The target is the bacterial large ribosomal subunit protein uL23.

Target sequence: MALKKSKNYLIKPILSEKAVGQQASNCYVFEVDKNSNKIEIGKAFKERYGIRSRKINIINIKGKKTRWGRFVGQTKNWKKAVVYLRKGDKIELAKF

Starting minibinder sequence: SEDLEKFLVELRKFLIELVKKGEMSIEDAQNAQHYVNHYLESEENAKKIERYIKKLLKEGVSAREILRKVIKRFLGNDPRGKGLLELFEKYQ

Predicted starting complex, target first:
Amino acid sequence: MALKKSKNYLIKPILSEKAVGQQASNCYVFEVDKNSNKIEIGKAFKERYGIRSRKINIINIKGKKTRWGRFVGQTKNWKKAVVYLRKGDKIELAKF
Amino acid sequence: SEDLEKFLVELRKFLIELVKKGEMSIEDAQNAQHYVNHYLESEENAKKIERYIKKLLKEGVSAREILRKVIKRFLGNDPRGKGLLELFEKYQ
Repeated sequence: MALKKSKNYLIKPILSEKAVGQQASNCYVFEVDKNSNKIEIGKAFKERYGIRSRKINIINIKGKKTRWGRFVGQTKNWKKAVVYLRKGDKIELAKF
Repeated sequence: SEDLEKFLVELRKFLIELVKKGEMSIEDAQNAQHYVNHYLESEENAKKIERYIKKLLKEGVSAREILRKVIKRFLGNDPRGKGLLELFEKYQ
């Protein structure tokens, strides 16, 4: 067992359903370290943005064939976190 | 770097436009973001792209066209990059 200290589990912000107008939820999506858990992500989020998340959902994305236009490619496995905030809270993604 | 950040902002804008027009699912747009982010994790790739962006800015190339040119030059031999380029041609 290894203790992970001083590690940035929030890698990069990812566009969300909110950004495209498909959802009213106050949430943000991040690519996170594949070995991270909700507690580590929540701590990293608070350290980065100074506010406490309301809820965090972790989703493991399995690589698959994708079609962008008429071309087919293969995506890689990655992990994303959906970070929900309380009504009225928001963050500036430019801090990334 | 500031130029890379602006590049990624423009990519996000373009992908949002595609999702709103029904040309990409939100999942595919997220995967496209991840694809470009991963490419930029290499310091060598990031430096090459930043250098190219600075050249294009001096030539007066728009932010959207810079996005297209960068994808073409550095990702254009990959099927995913080719797919993004096709979508650019559709939505000038």

All structures and binding outcomes here are computed predictions, not measurements.

The first step changes the binder's V to A at position 19, A to V at 32 and E to L at 86. What this does, basically, is leave predicted binding about as it was. Positions 19 and 32 still touch target V20 and W68, respectively. Leucine keeps target F71 but loses the glutamate's salt bridge and backbone hydrogen bond to target R70, so those links seem dispensable in this combination. The start remains the working design.

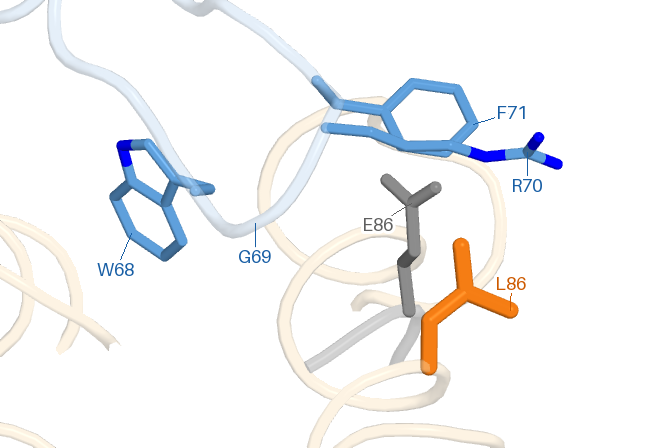
E to L at position 86 near target R70 and F71, with the old side chain gray, the new one orange and target residues blue. Only one of the repeated predictions is pictured each time, with dashes for its possible hydrogen bonds; a bond that most other predictions lack is treated as absent in the text.

Next come K to S at position 20, A to V at 29 and E to Q at 41. Relative to the working design, they weaken the predicted association and are dropped. Glutamine should ease repulsion from target E31, but serine may lose touch with target V20, and valine may crowd target L15. The variant has no reliable bound structure to confirm this.

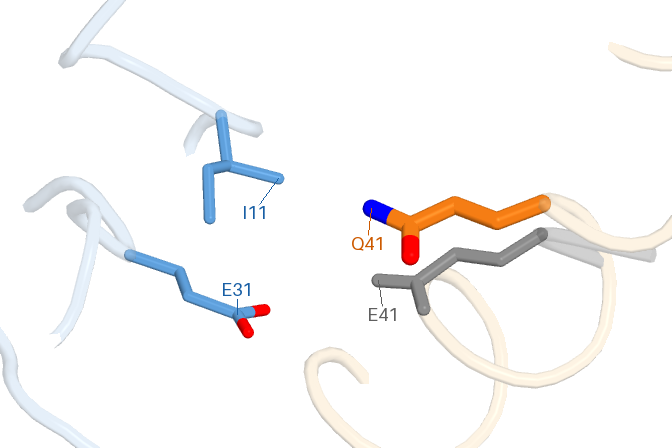
E to Q at position 41, overlaid on the earlier pose near target I11 and E31.

Under A to S at position 29, Q to P at 30 and E to I at 86, predicted binding is far worse, so the working design stays. Binder Q30 rests against target I14, L15 and W78 and hydrogen bonds to the target's K80 and L15 backbone. Proline cannot make those bonds and tends to break helices, making it the likeliest culprit.

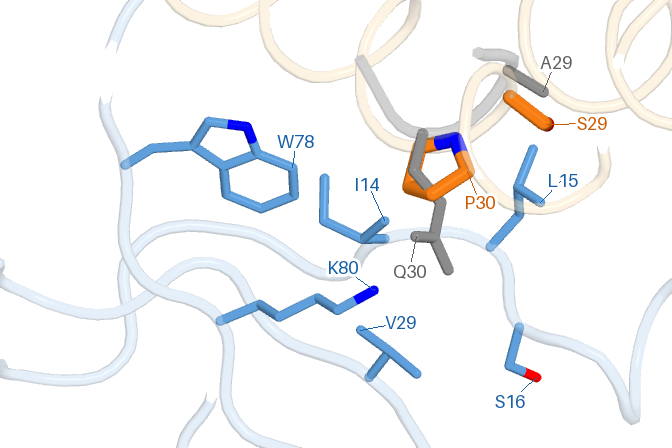
Q to P at position 30 and A to S at 29, overlaid on the earlier pose near target L15, W78 and K80.

Here's my read on D to E at position 28, A to H at 29 and K to E at 82: probably a large loss in predicted affinity. The original residues touch target W68, L15 and F71, respectively. Histidine may not fit where alanine does, though the variant's placement is uncertain. None is kept.

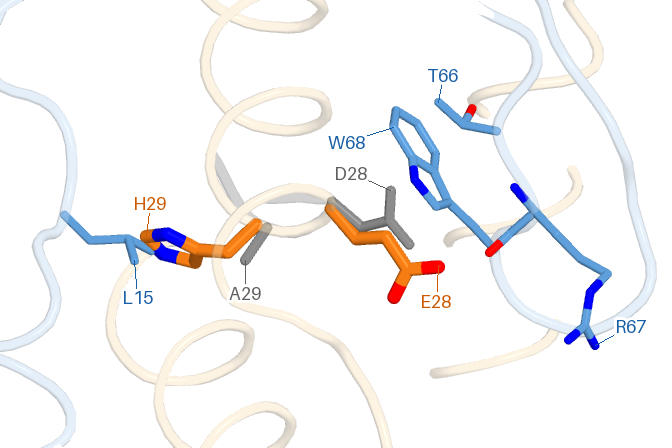
D to E at position 28 and A to H at 29, overlaid on the earlier pose near target L15 and W68.

What I to S at position 26, K to R at 82 and L to F at 87 do is reduce predicted binding, and they are set aside. Binder I26 lies across target L15, S16 and E17, a surface that little serine probably cannot cover. The other changes add bulk near the target's W68 and F71, which may also matter.

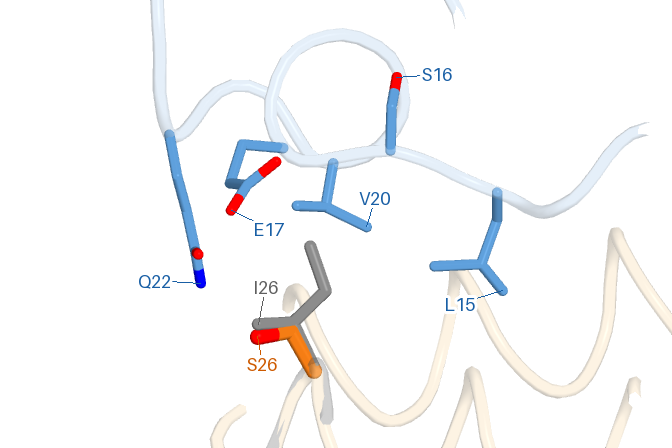
I to S at position 26, overlaid on the earlier pose near target L15, S16 and E17.

Relative to the working design, E to K at position 5, Q to N at 30 and P to D at 79 weaken the modelled association and are discarded. Positions 5 and 79 only graze the target, so suspicion falls on 30. Asparagine keeps glutamine's amide but is one carbon shorter, perhaps too short to reach the same partners.

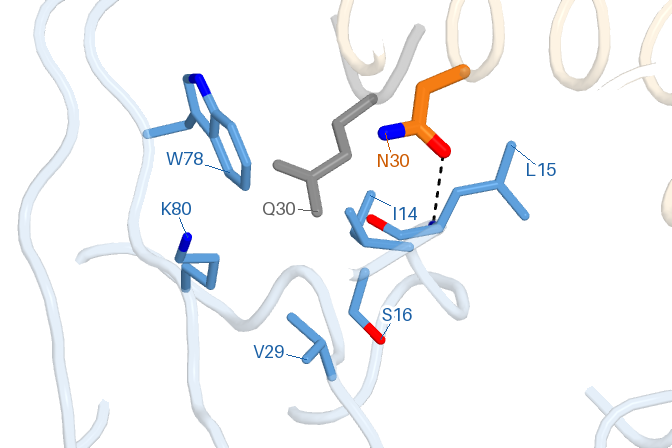
Q to N at position 30, near target L15, W78 and K80.

With N to I at position 31, Q to Y at 33 and N to W at 37, computed binding is far worse, and nothing carries forward. On the binder's second helix, N31 hydrogen bonds to target W78, Q33 bonds to the target's L15 backbone, and N37 touches target K12. Larger, greasier side chains plausibly spoil this polar fit.

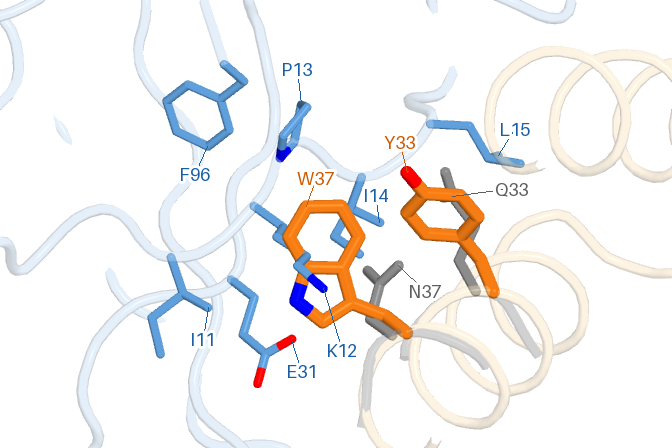
N to W at position 37 and Q to Y at 33, overlaid on the earlier pose near target K12, I14 and L15.

My read on R to W at position 12, I to M at 16 and A to L at 29: probably a steep drop in predicted affinity, so the working design stands. No dependable complex emerges. Every replacement of binder A29 so far accompanies a loss, suggesting limited room beside target L15, although none is tested alone.

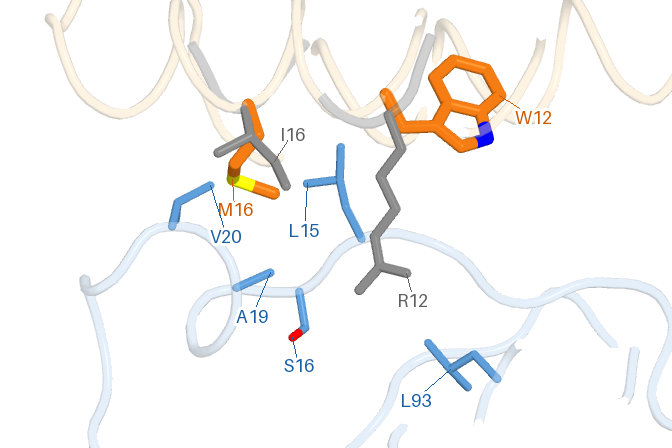
I to M at position 16 and R to W at 12, overlaid on the earlier pose near target A19, V20 and L93.

The next step combines R to Y at position 12, I to E at 16, Y to F at 35 and R to M at 80. What it does is greatly boost predicted binding, and it becomes the working design. On the binder's first helix, R12 only brushes the target, whereas Y12 settles against target I14, L15 and L93. An aromatic ring plausibly suits that hydrophobic patch better than a charged group.

Meanwhile, position 16 shifts from target V20 to L15, and position 35 loses steady contact with target W68. Binder M80 keeps touching that tryptophan but gives up a hydrogen bond to the target's Q74 backbone. The tyrosine is an appealing explanation, but the four changes share the credit.

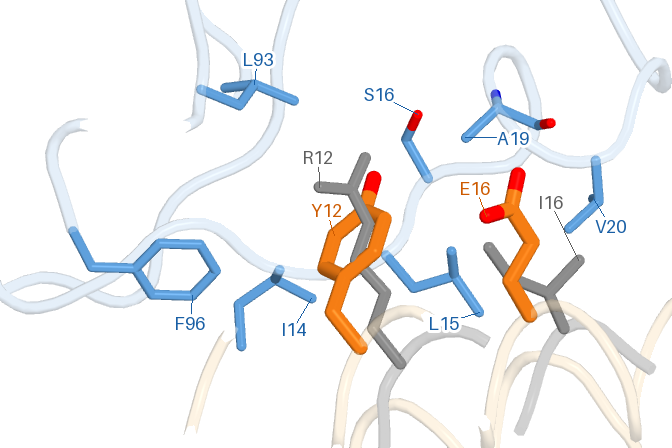
R to Y at position 12 and I to E at 16, near target I14, L15, V20 and L93.

Compared with this working design, H to K at position 38, I to V at 49 and R to K at 73 leave the predicted association essentially unaltered and are not adopted. Position 38 loses only a glancing contact with target K76, and the other two make no steady target contact before or after.

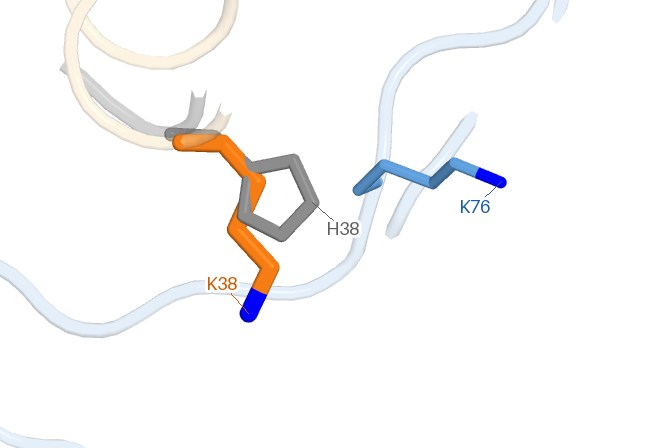
H to K at position 38, near target K76.

Under I to E at position 26, N to D at 31, Q to L at 33 and N to D at 37, modelled binding is far worse, and the set is dropped. Leucine cannot reproduce the glutamine's hydrogen bonds to the target backbone at P13 and L15. The acids may hurt too, placing charge beside hydrophobic target L15 at position 26 and acidic target E31 at position 37.

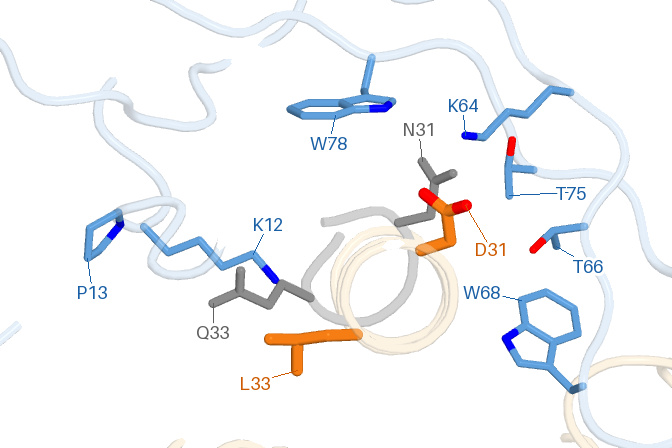
N to D at position 31 and Q to L at 33, near target P13, W68 and W78.

Here's my read on V to I at position 9, Q to F at 30 and Q to Y at 33: probably much lower predicted affinity, so none stays. The first is a conservative change beside target F96. The others replace both amides that bond to the target's L15 backbone with rings that likely cannot do that job.

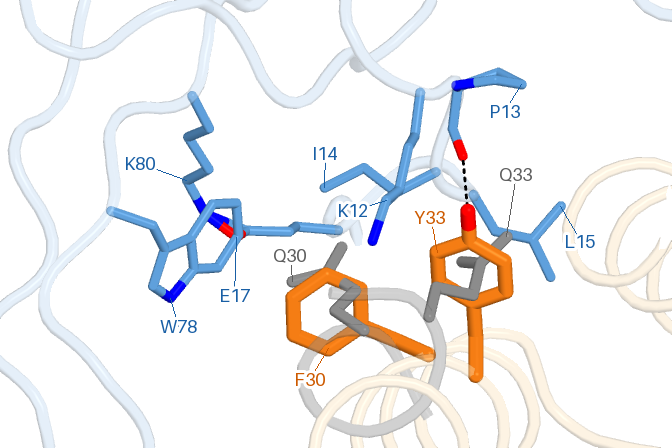
Q to F at position 30 and Q to Y at 33, near target I14, L15 and W78.

What Y to Q at position 12, I to R at 26 and P to V at 79 do, basically, is sharply reduce expected binding. Polar side chains replace two that cover target L15, and valine may fit target F71, V72 and G73 differently from proline. Any of these could contribute, and all are discarded.

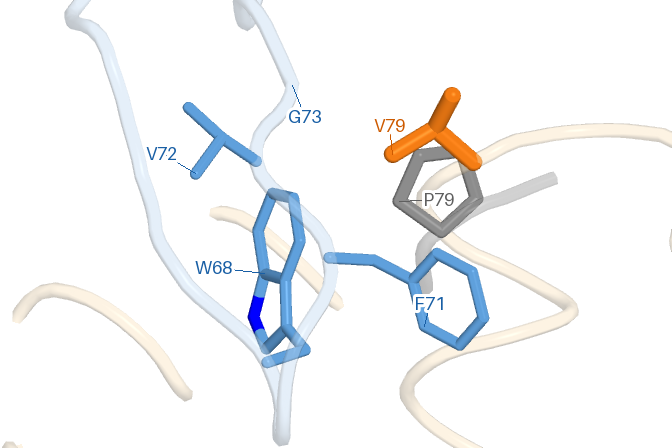
P to V at position 79, near target F71, V72 and G73.

Relative to the working design, I to V at position 49, R to K at 73 and L to F at 75 strengthen the predicted association, and all carry forward. These sites, on the binder's third and fourth helices, have no lasting target contact before or after, so contacts do not explain the gain. The first two changes also appear in an earlier neutral step, which hints at a role for binder F75 without isolating it.

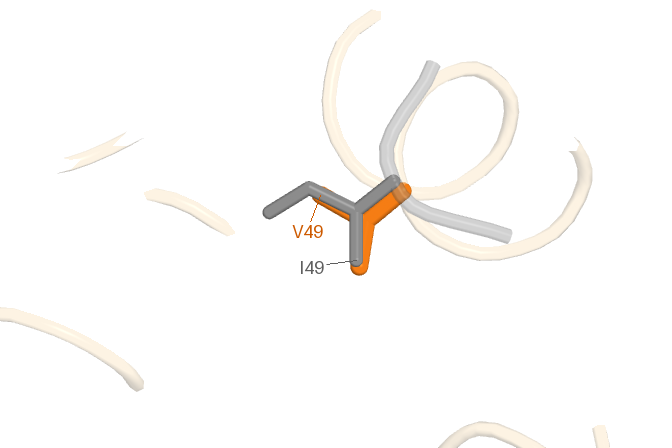
I to V at position 49, with no target residue close enough to draw.

With Y to E at position 12, K to Y at 20 and E to L at 86, predicted binding is far worse, and the working design holds. Leucine at 86 is tolerated in the first step, so the likelier causes are a charge against target I14, L15 and L93, or a bulky ring beside target V20.

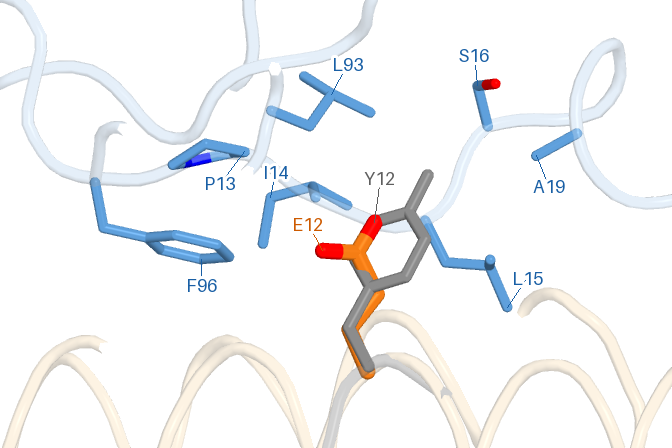
Y to E at position 12, overlaid on the earlier pose near target I14, L15 and L93.

My read on L to F at position 11, H to K at 38 and E to A at 41: probably a gain in predicted affinity. All three join the working design. Alanine removes a negative charge near target E31, which may relieve repulsion. That is at best a partial explanation: binder F11 has no steady target contact, K38 sits near the like-charged target K76, and binder Q33 loses its bond to the target's P13 backbone. Removing the same acid also accompanies a loss in the second step, alongside different changes.

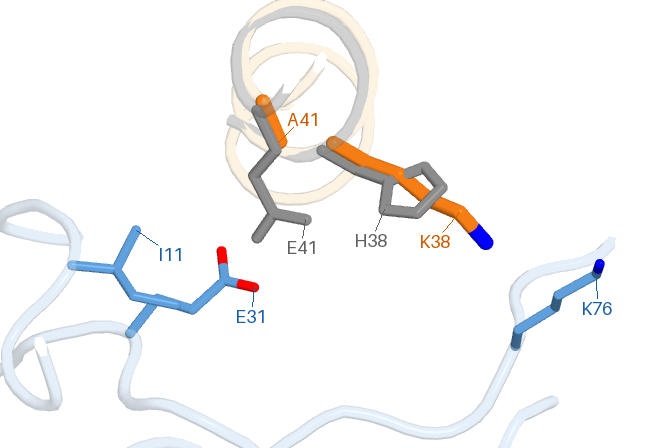
H to K at position 38 and E to A at 41, near target E31 and K76.

What D to N at position 28, F to W at 35 and E to K at 86 do is greatly reduce predicted binding, so they are left out. Position 28 trades a backbone hydrogen bond with target W68 for a bond to the target's R67 backbone. The ring at 35 leaves target W68 and T75 for G73. Lysine at 86 replaces the salt bridge to target R70 with a like-charge pairing, plausibly costlier than simply removing it.

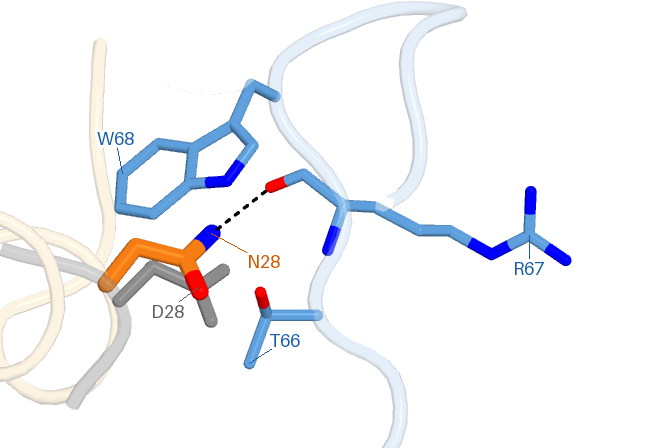
D to N at position 28, near target T66, R67 and W68.

The best design overall, predicted to bind far better than the start, is: SEDLEKFLVEFYKFLEELVKKGEMSIEDAQNAQHFVNKYLASEENAKKVERYIKKLLKEGVSAREILRKVIKKFFGNDPMGKGLLELFEKYQ

It carries Y12, E16, F35 and M80 from one step, V49, K73 and F75 from another, and F11, K38 and A41 from a third.

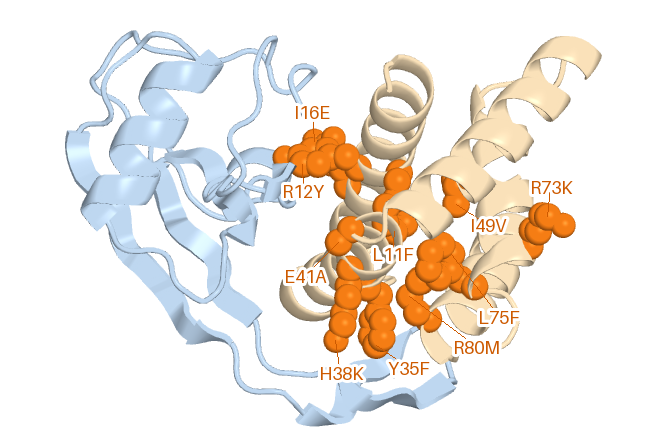
The final complex, with the target pale blue, the binder pale orange and side chains that differ from the start as orange spheres.

The predictions favor a binder that keeps the amides on its second helix: Q30 and Q33 for the target's L15 backbone, N31 for target W78 and N37 for target E31. Around these, they favor hydrophobic cover, with binder Y12 over target I14 and L15, binder I26 also against target L15, and binder F35, P79 and M80 around target W68. A small residue at binder position 29 and a neutral one at 41 also fit the results.

They disfavor proline, shorter amides or rings at binder position 30, greasy replacements at 33, acids at 12, 26 or 37, and a positive charge facing target R70. Since every step bundles changes, each of these preferences remains an inference.